The surface covered by the binder was made up of an exposed strand edge, a neighboring hydrophobic patch formed by strands and helices, and a rim bearing acidic side chains. It belonged to a DUF2283 domain-containing protein from Spirosoma, of which the sequence shown may be a single domain.

Target sequence: MIKIHYDDKYEYYLSYFEGIPVKILRDRKTGEILFDAGSVAECLGYESTQAMMSDDQVLDTINQHTQETGTTPLRRI

Starting sequence of the 68-residue minibinder: PNFYFFSAKFLLRLLRSLLLQLGLEQQQQQQEEAEDIDSAFSAFRSYPRVRRAYIALKKKKKKKKKKQ

Predicted structure:
């Protein structure tokens, strides 16, 4: 895993899963680890991020998380 | 443009749910949250190969059913 960049808010990391680049961030304020949704979709074999976000199981899990926490599991960077 | 990210906590929950749906993993105590980046990526690595195989098999079953 390679730390490729950082700014005031995030540390930017790159790793590879079966040759697929996976972009990962660490929130410097909270320590929270974040995975790029497009990278995840490719690793899971979806044709696109939108295809992943249209999967019923994915949508159900997102909705459960949102109801439990009051926040979306997606963060726009 | 806009880039969207999942929290690792949510992602691991999603991956665990997908594997349980496949019957490839027993319902297990969740283990703890991934607190550092190496642990989070290691946990992520363990799941996606299985999910990709499932999606491919599901697509094959749908094609075979439609041909009949």
């Amino acid at each position: 895993m390679i730390k490729i960049h950082y700014d005031d808010k995030y540390e930017y990391y790159l790793s590879y899963f079966e040759g697929i680049p996976v972009k990962i961030l660490r929130d410097r304020k909270t320590g929270e680890i974040l995975f790029d949704a497009g990278s995840v979709a490719e690793c899971l074999g979806y044709e696109s991020t939108q295809a992943m976000m249209s999967d019923d199981q994915v949508l159900d899990t997102i909705n459960q998380h949102t109801q439990e926490t009051g926040t979306t599991p997606l963060r726009r960077i | 443009p806009n880039f969207y990210f999942f929290s690792a906590k949510f992602l691991l929950r999603l991956l665990r749910s997908l594997l349980l749906q496949l019957g490839l993993e027993q319902q297990q105590q969740q283990q703890e949250e991934a607190e550092d980046i190496d642990s989070a990526f290691s946990a992520f690595r363990s799941y996606p190969r299985v999910r990709r195989a499932y999606i491919a098999l599901k697509k094959k079953k749908k094609k075979k059913k439609k041909k009949q």

Nothing was measured experimentally; all structures and effects on binding were predicted by computation.

The binder's short strand, around Phe5 and Phe6, paired with the target's backbone. Its first helix lay against target Phe35, Val58 and Thr61, and its second reached from target Met1 past Phe17 to Tyr46. Each candidate carried several mutations to the parent sequence, the best binder found up to that point.

## Candidate 1

Phe10Gln + Arg49Tyr + Ile55Phe left predicted affinity about the same, and the parent sequence was retained. Gln10 still touched target His65 and Pro73 but lost the ring's packing against Thr61 and Ile62. The salt bridge from position 49 to target Glu18 and the contact from position 55 to target Tyr46 also went, suggesting that neither was essential.

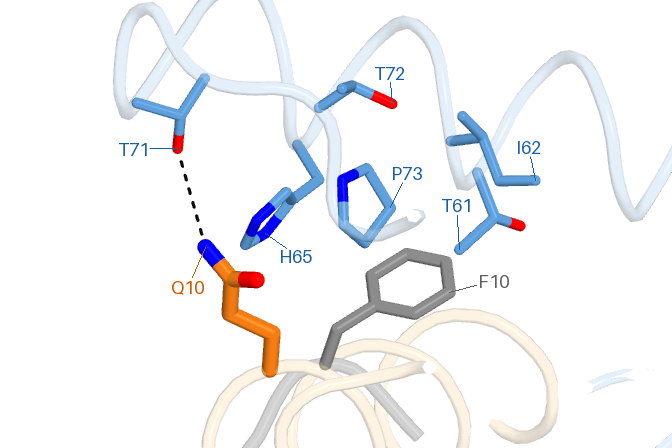
Phe10Gln, with the old side chain in gray, the new in orange, and target residues including Thr61, Ile62, His65 and Pro73 in blue. The close-ups each come from a single predicted structure, whose polar contacts are dashed; the text counts only contacts that most of the models share.

## Candidate 2

Predicted affinity fell sharply with Phe10Met + Leu18His + Asp36Met + Arg51Ile. In the parent sequence, Phe10 and Leu18 rested on the target helix spanning Gln57 to His65, and Arg51 paired with target Asp55. The mutant could not be placed reliably, so its contacts offered no explanation.

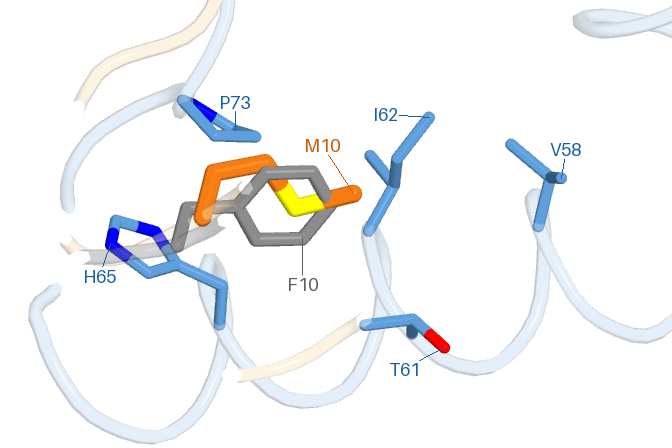
Phe10Met beside target Val58, Thr61, Ile62, His65 and Pro73.

## Candidate 3

Phe3Tyr + Ser7Asp + Ala8Gln + Arg51Gly made little difference to predicted affinity and was not adopted. Positions 3, 7 and 8 kept their hydrogen bonds to target Ile77, Pro73 and Ile33, which ran between backbones and so could survive a change of side chain. Gly51 gave up the arginine's bonds to target Tyr46 and Asp55, a loss either minor or offset by new contacts along the first helix.

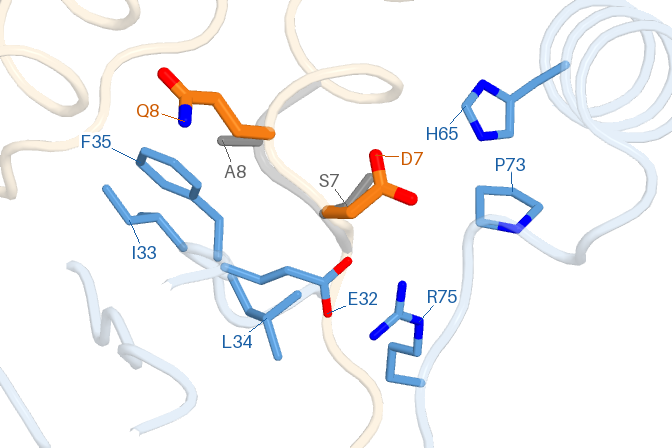
Ser7Asp + Ala8Gln near target Glu32, Ile33, Phe35 and Pro73.

## Candidate 4

With Phe10Glu + Asp36Ser + Phe44Lys + Arg52Lys, the design was less likely to bind, by the model. No dependable structure of the complex emerged. Phe44 had covered target Phe35, Val40 and Cys43, and a charge on that nonpolar patch was one plausible cost.

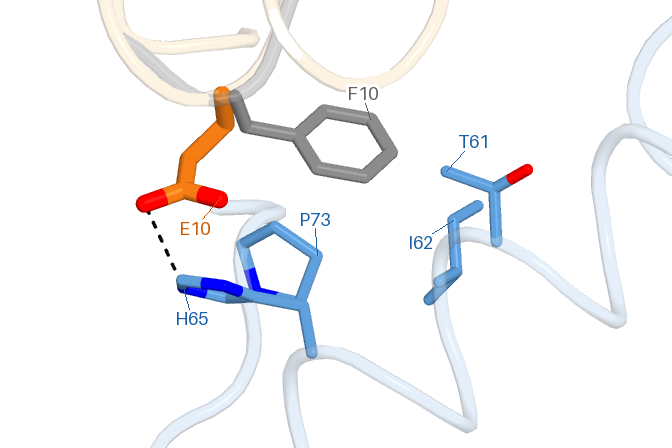
Phe10Glu with target Thr61, Ile62, His65 and Pro73.

## Candidate 5

Tyr4Phe + Leu14Lys + Phe44Tyr caused a large decrease in predicted affinity. The binder's placement was again uncertain. Lysine may have failed to reproduce the fit of Leu14 against target Val58 and Thr61, and the hydroxyl of Tyr44 may have been ill suited to the hydrophobic patch.

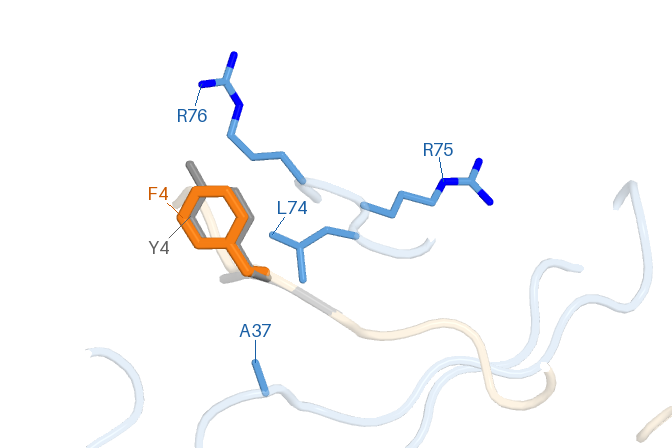
Tyr4Phe alongside target Ala37, Leu74, Arg75 and Arg76.

## Candidate 6

Predicted affinity rose with Phe3Asp + Ile37Pro + Arg49Trp + Arg51Leu, and this became the parent sequence. Pro37 kept the isoleucine's contacts with target Met1, Tyr13 and Ile33, though not Ile24. Proline often suits the start of a helix and may have helped seat the second one, where Asp38 now reached target Met1 and Phe41 reached target Phe17. The gain came despite lost salt bridges at positions 49 and 51 and the approach of Asp3 to the like-charged target Asp36.

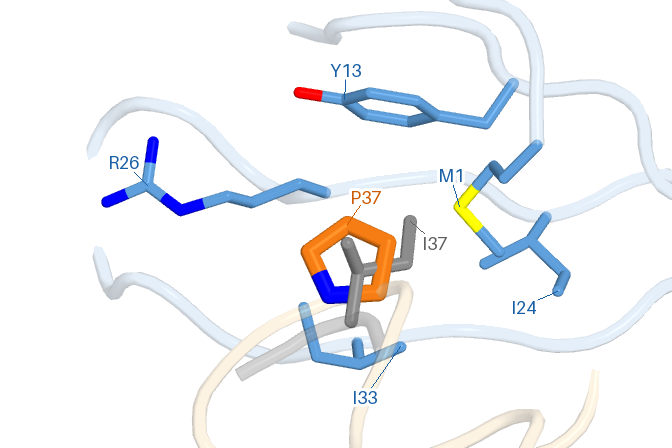
Ile37Pro among target Met1, Tyr13, Ile24, Arg26 and Ile33.

## Candidate 7

Ala34Leu + Asp38Glu + Trp49Arg + Tyr54Ala increased predicted affinity, and all were carried forward. Trp49 had made no lasting contact, whereas arginine restored the salt bridge to target Glu18, a likely contributor. Glu38 stayed against target Met1, Leu34 only grazed target Ile33, and Ala54 shed marginal contacts.

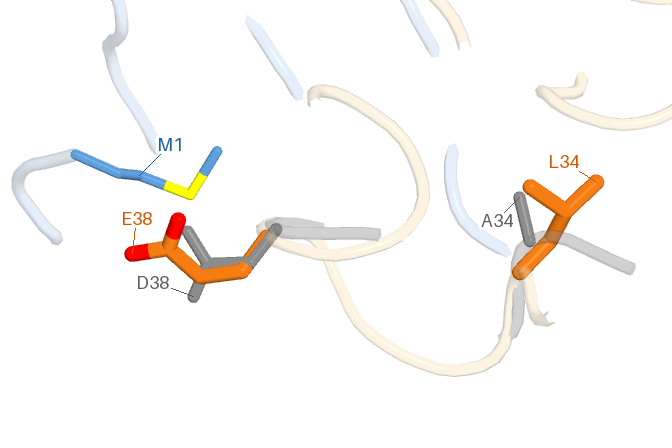
Asp38Glu + Ala34Leu, shown with target Met1.

## Candidate 8

For Asp3Phe + Leu19Ala + Ser42Ala + Arg52Lys, predicted affinity fell. Arg52 had both paired with target Glu18 and hydrogen-bonded to the backbone of target Cys43, a double role suited to its branched guanidinium group. Lys52 did neither, which may explain the decline. Position 3 kept its backbone bond, and positions 19 and 42 lay off the interface.

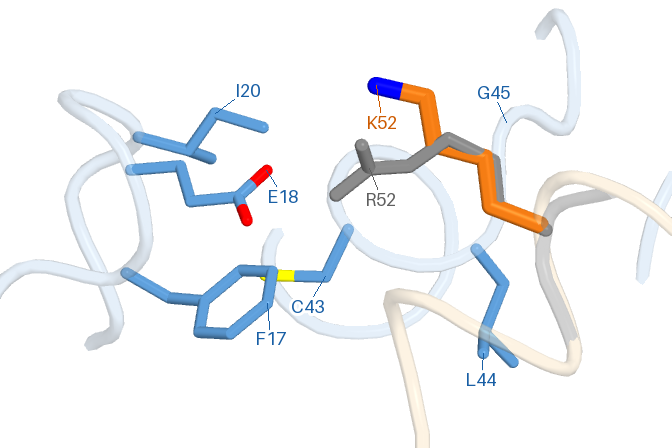
Arg52Lys near target Glu18, Cys43, Leu44 and Gly45.

## Candidate 9

Phe6Trp + Leu14Phe + Leu18His + Leu51Arg made binding much less likely, by the model. Trp6 newly reached target Val40, Val58 and Ile62, His18 bonded to target Gln57, and Arg51 paired with target Glu18. These additions did not account for the result, though larger side chains at both 6 and 14 may have crowded target Val58.

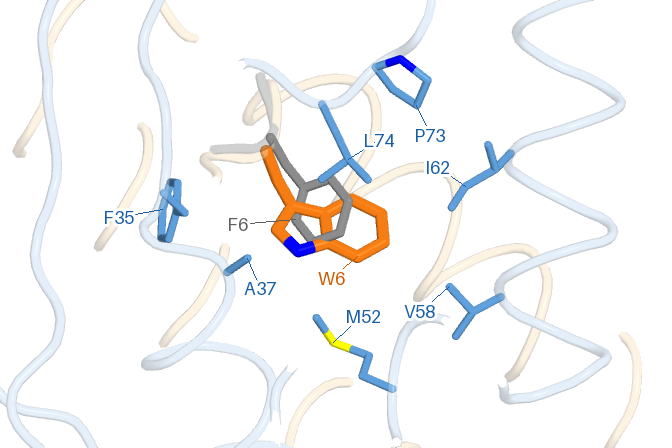
Phe6Trp among target Phe35, Ala37, Met52, Val58, Ile62 and Leu74.

## Candidate 10

Predicted affinity dropped steeply with Asp3Gly + Leu11Phe + Arg49Trp + Ile55Glu. Gly3 kept its backbone bond, and Phe11 met target Phe35 and Val40 as leucine had, perhaps with too much bulk. The second helix appeared to loosen: positions 49 and 52 both lost their bridges to target Glu18, and Glu55 left target Tyr46.

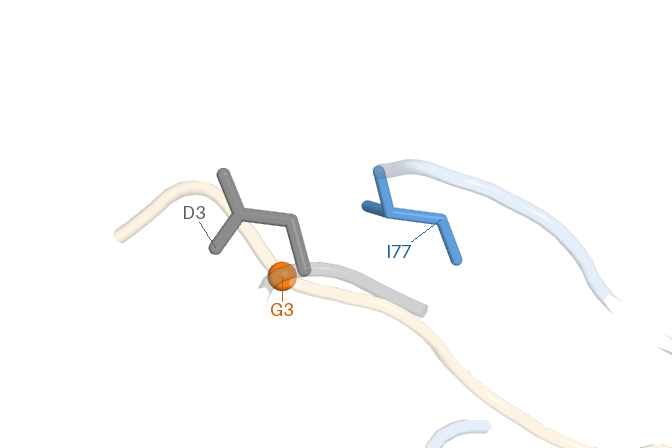
Asp3Gly next to target Ile77.

## Candidate 11

Phe5Tyr + Leu14Ile + Arg49Lys + Arg52Lys decreased predicted affinity. Tyr5 and Ile14 retained their predecessors' partners, and both lysines paired with target Glu18. Position 52 again lost its bond to the backbone of target Cys43, suggesting that arginine supplied more than charge.

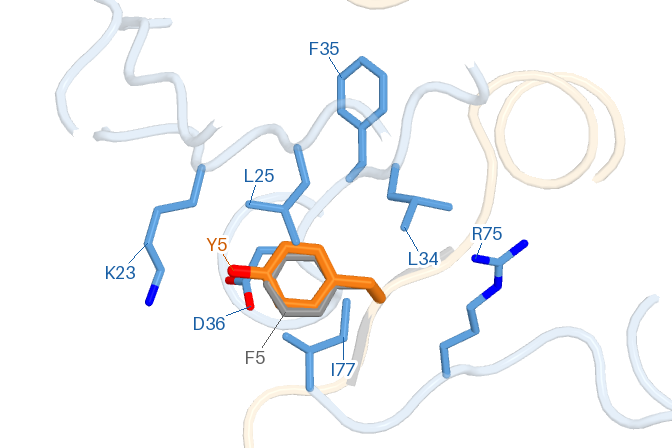
Phe5Tyr with target Leu25, Leu34, Phe35, Asp36 and Ile77.

## Candidate 12

Asp3Ala + Phe10Tyr + Leu15Ile + Glu38Trp lowered predicted affinity greatly. Tyr10 added hydrogen bonds to target Val58 and Thr61, and Trp38 spread onto target Tyr13, Ile24 and Ile33. However, Ile15 lost target Leu44, while Leu14 and Ser17 lost target Thr61, so a poorer fit of the first helix may have outweighed the additions.

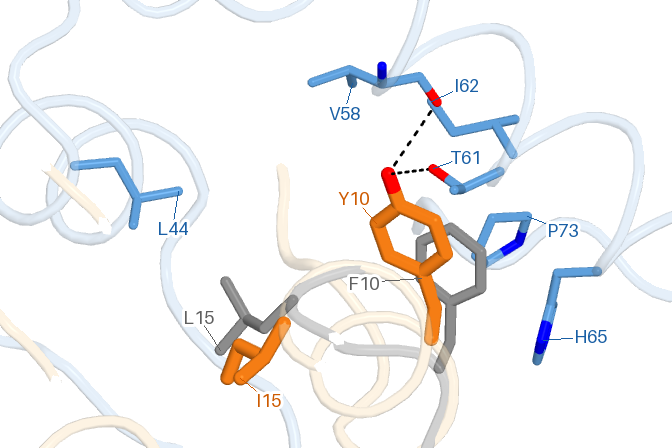
Phe10Tyr + Leu15Ile beside target Leu44, Val58, Thr61 and His65.

## Candidate 13

The design carrying Leu34Phe + Arg45Gln + Lys58Ile was less likely to bind, by the model. Gln45 still rested on target Phe17, and Phe34 remained peripheral. A likelier cause was the loss of the salt bridge from Lys58 to target Asp55, which isoleucine could not form.

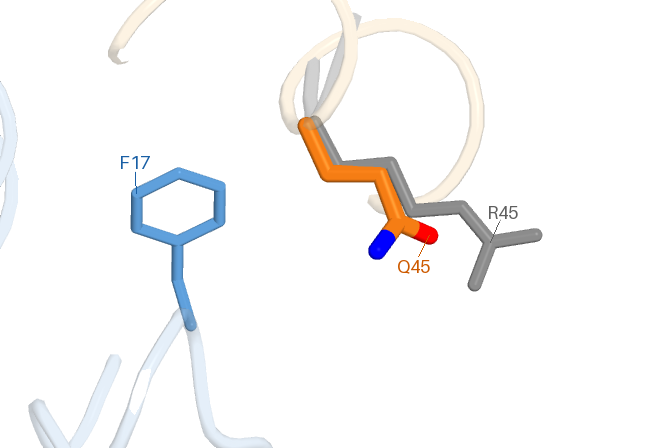
Arg45Gln next to target Phe17.

## Candidate 14

A large fall in predicted affinity followed Leu11Phe + Arg49Phe + Lys59Pro. Phe11 retained the leucine's partners, but positions 49 and 59 lost their salt bridges to target Glu18 and Glu47. Proline, which lacks a backbone NH, may also have disrupted the second helix this far from its start.

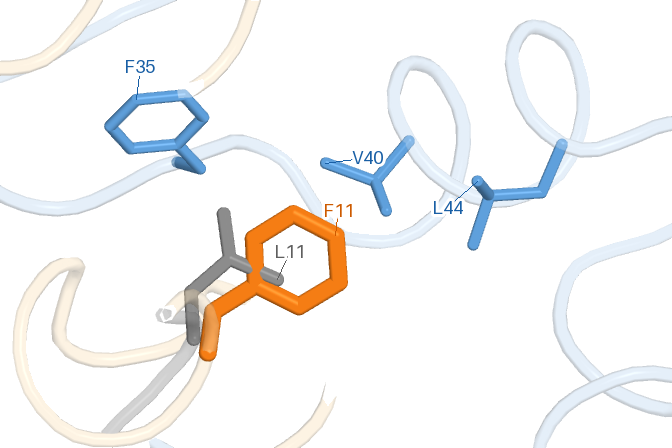
Leu11Phe near target Phe35, Val40 and Leu44.

## Candidate 15

Predicted affinity held about level with Asp3Phe + Asp36Thr + Pro37Val + Lys59Ala, and the parent sequence stood. Val37 kept a nonpolar contact with target Met1 and Tyr13 while trading Ile33 for Ile24. Ala59 lost the bridge to target Glu47, making that loss alone an unlikely explanation for the previous candidate's fall.

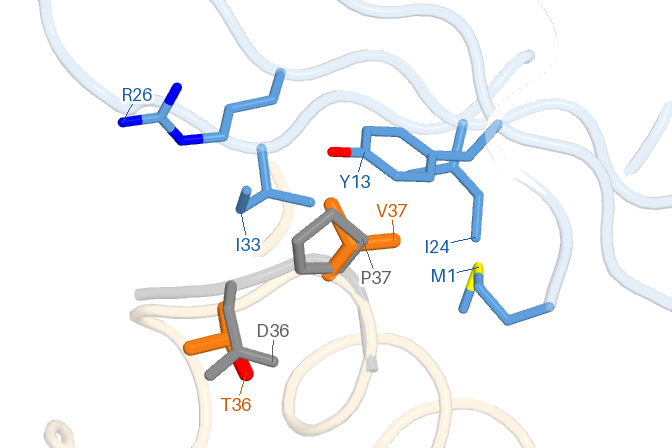
Pro37Val + Asp36Thr with target Met1, Tyr13, Ile24 and Ile33.

## Candidate 16

Phe10Tyr + Leu34Phe + Glu35Tyr + Phe44Lys sharply decreased predicted affinity. Tyr10 again made its extra hydrogen bonds, and positions 34 and 35 had little or no contact. Lys44 abandoned the patch that phenylalanine had covered, and Ala40 also came away from target Phe35, pointing to lost hydrophobic burial as a probable cost.

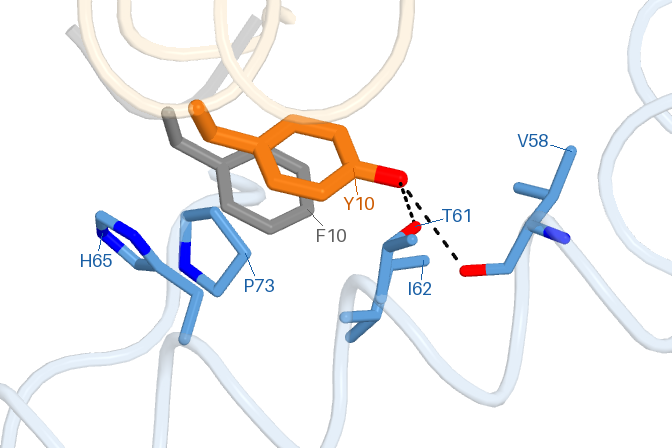
Phe10Tyr among target Val58, Thr61, Ile62, His65 and Pro73.

## Candidate 17

With Pro1Ser + Ser7Pro + Lys58Arg, predicted affinity rose, giving a new parent sequence. Ser7 had packed only against target Glu32; the proline ring added target Leu34 and Arg75 and may have stiffened the junction of strand and helix. Arg58 kept the bridge to target Asp55 and added a hydrogen bond to target Gln57. Either mutation could have contributed, while position 1 stayed clear of the target.

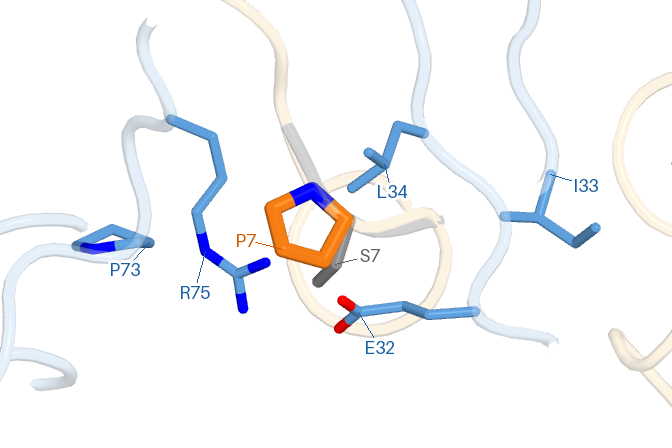
Ser7Pro beside target Glu32, Leu34, Pro73 and Arg75.

## Candidate 18

Asp3Ala + Ala8Val + Phe10Ile + Leu11His reduced predicted affinity. Positions 3 and 8 kept their backbone bonds. Ile10 lost target Thr61 and Ile62, but so had Gln10 without evident penalty. His11 was therefore a reasonable suspect: despite bonding to the backbone of target Phe35, it set a polar ring against that residue and target Val40.

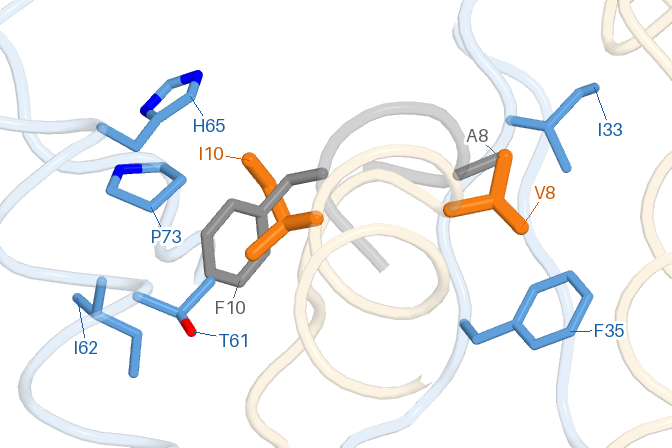
Phe10Ile + Ala8Val near target Ile33, Phe35, Thr61, Ile62 and His65.

## Candidate 19

Leu14Asn + Leu18Ile + Leu34Arg + Pro37Arg left the design far less likely to bind, by the model. Positions 14 and 18 both lost target Val58, Arg37 kept none of the proline's packing, and the binder shifted on the target. Weakened nonpolar anchors in both helices may have allowed the movement.

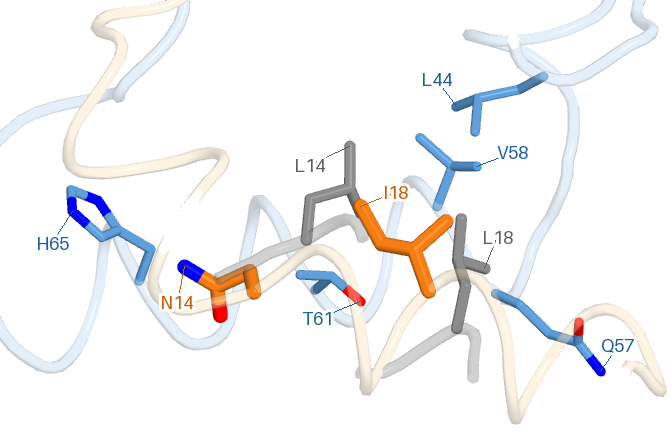
Leu18Ile + Leu14Asn with target Leu44, Gln57, Val58 and Thr61.

## The resulting design

Candidate 17 was the best overall. It combined its own mutations with those inherited through candidates 6 and 7, and its predicted affinity was far above that of the start, with a confidently modelled interface.

Final sequence: SNDYFFPAKFLLRLLRSLLLQLGLEQQQQQQEELEDPESAFSAFRSYPRVLRAAIALRKKKKKKKKKQ

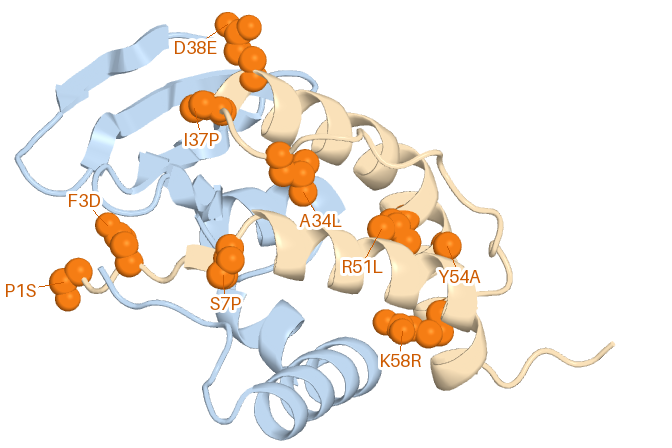
The whole final complex, with the target in pale blue, the binder in pale orange and side chains that differ from the start as orange spheres.

## What the predictions favored

Because mutations always came in groups, preferences at single positions remained inferences. The predictions favored a binder whose residues 3 to 8 paired with the target's backbone, with aromatic side chains at 5 and 6 and latitude at 3. Proline suited positions 7 and 37, where the helices began.

The hydrophobic center was best served by Leu11 and Phe44 on target Phe35, Leu14 and Leu18 on target Val58, and Leu15 on target Leu44. Every candidate that altered one of these had lower predicted affinity, even when the replacement was nonpolar. Phe10 and the unmutated Phe41 extended the packing, although glutamine was tolerated at 10.

At the acidic rim, the predictions favored arginine at 52 for target Glu18 and the Cys43 backbone, at 58 for target Asp55 and Gln57, and less strictly at 49. They argued against charged or polar replacements at 11, 14 and 44, proline late in the second helix, and larger central side chains, even those that added contacts.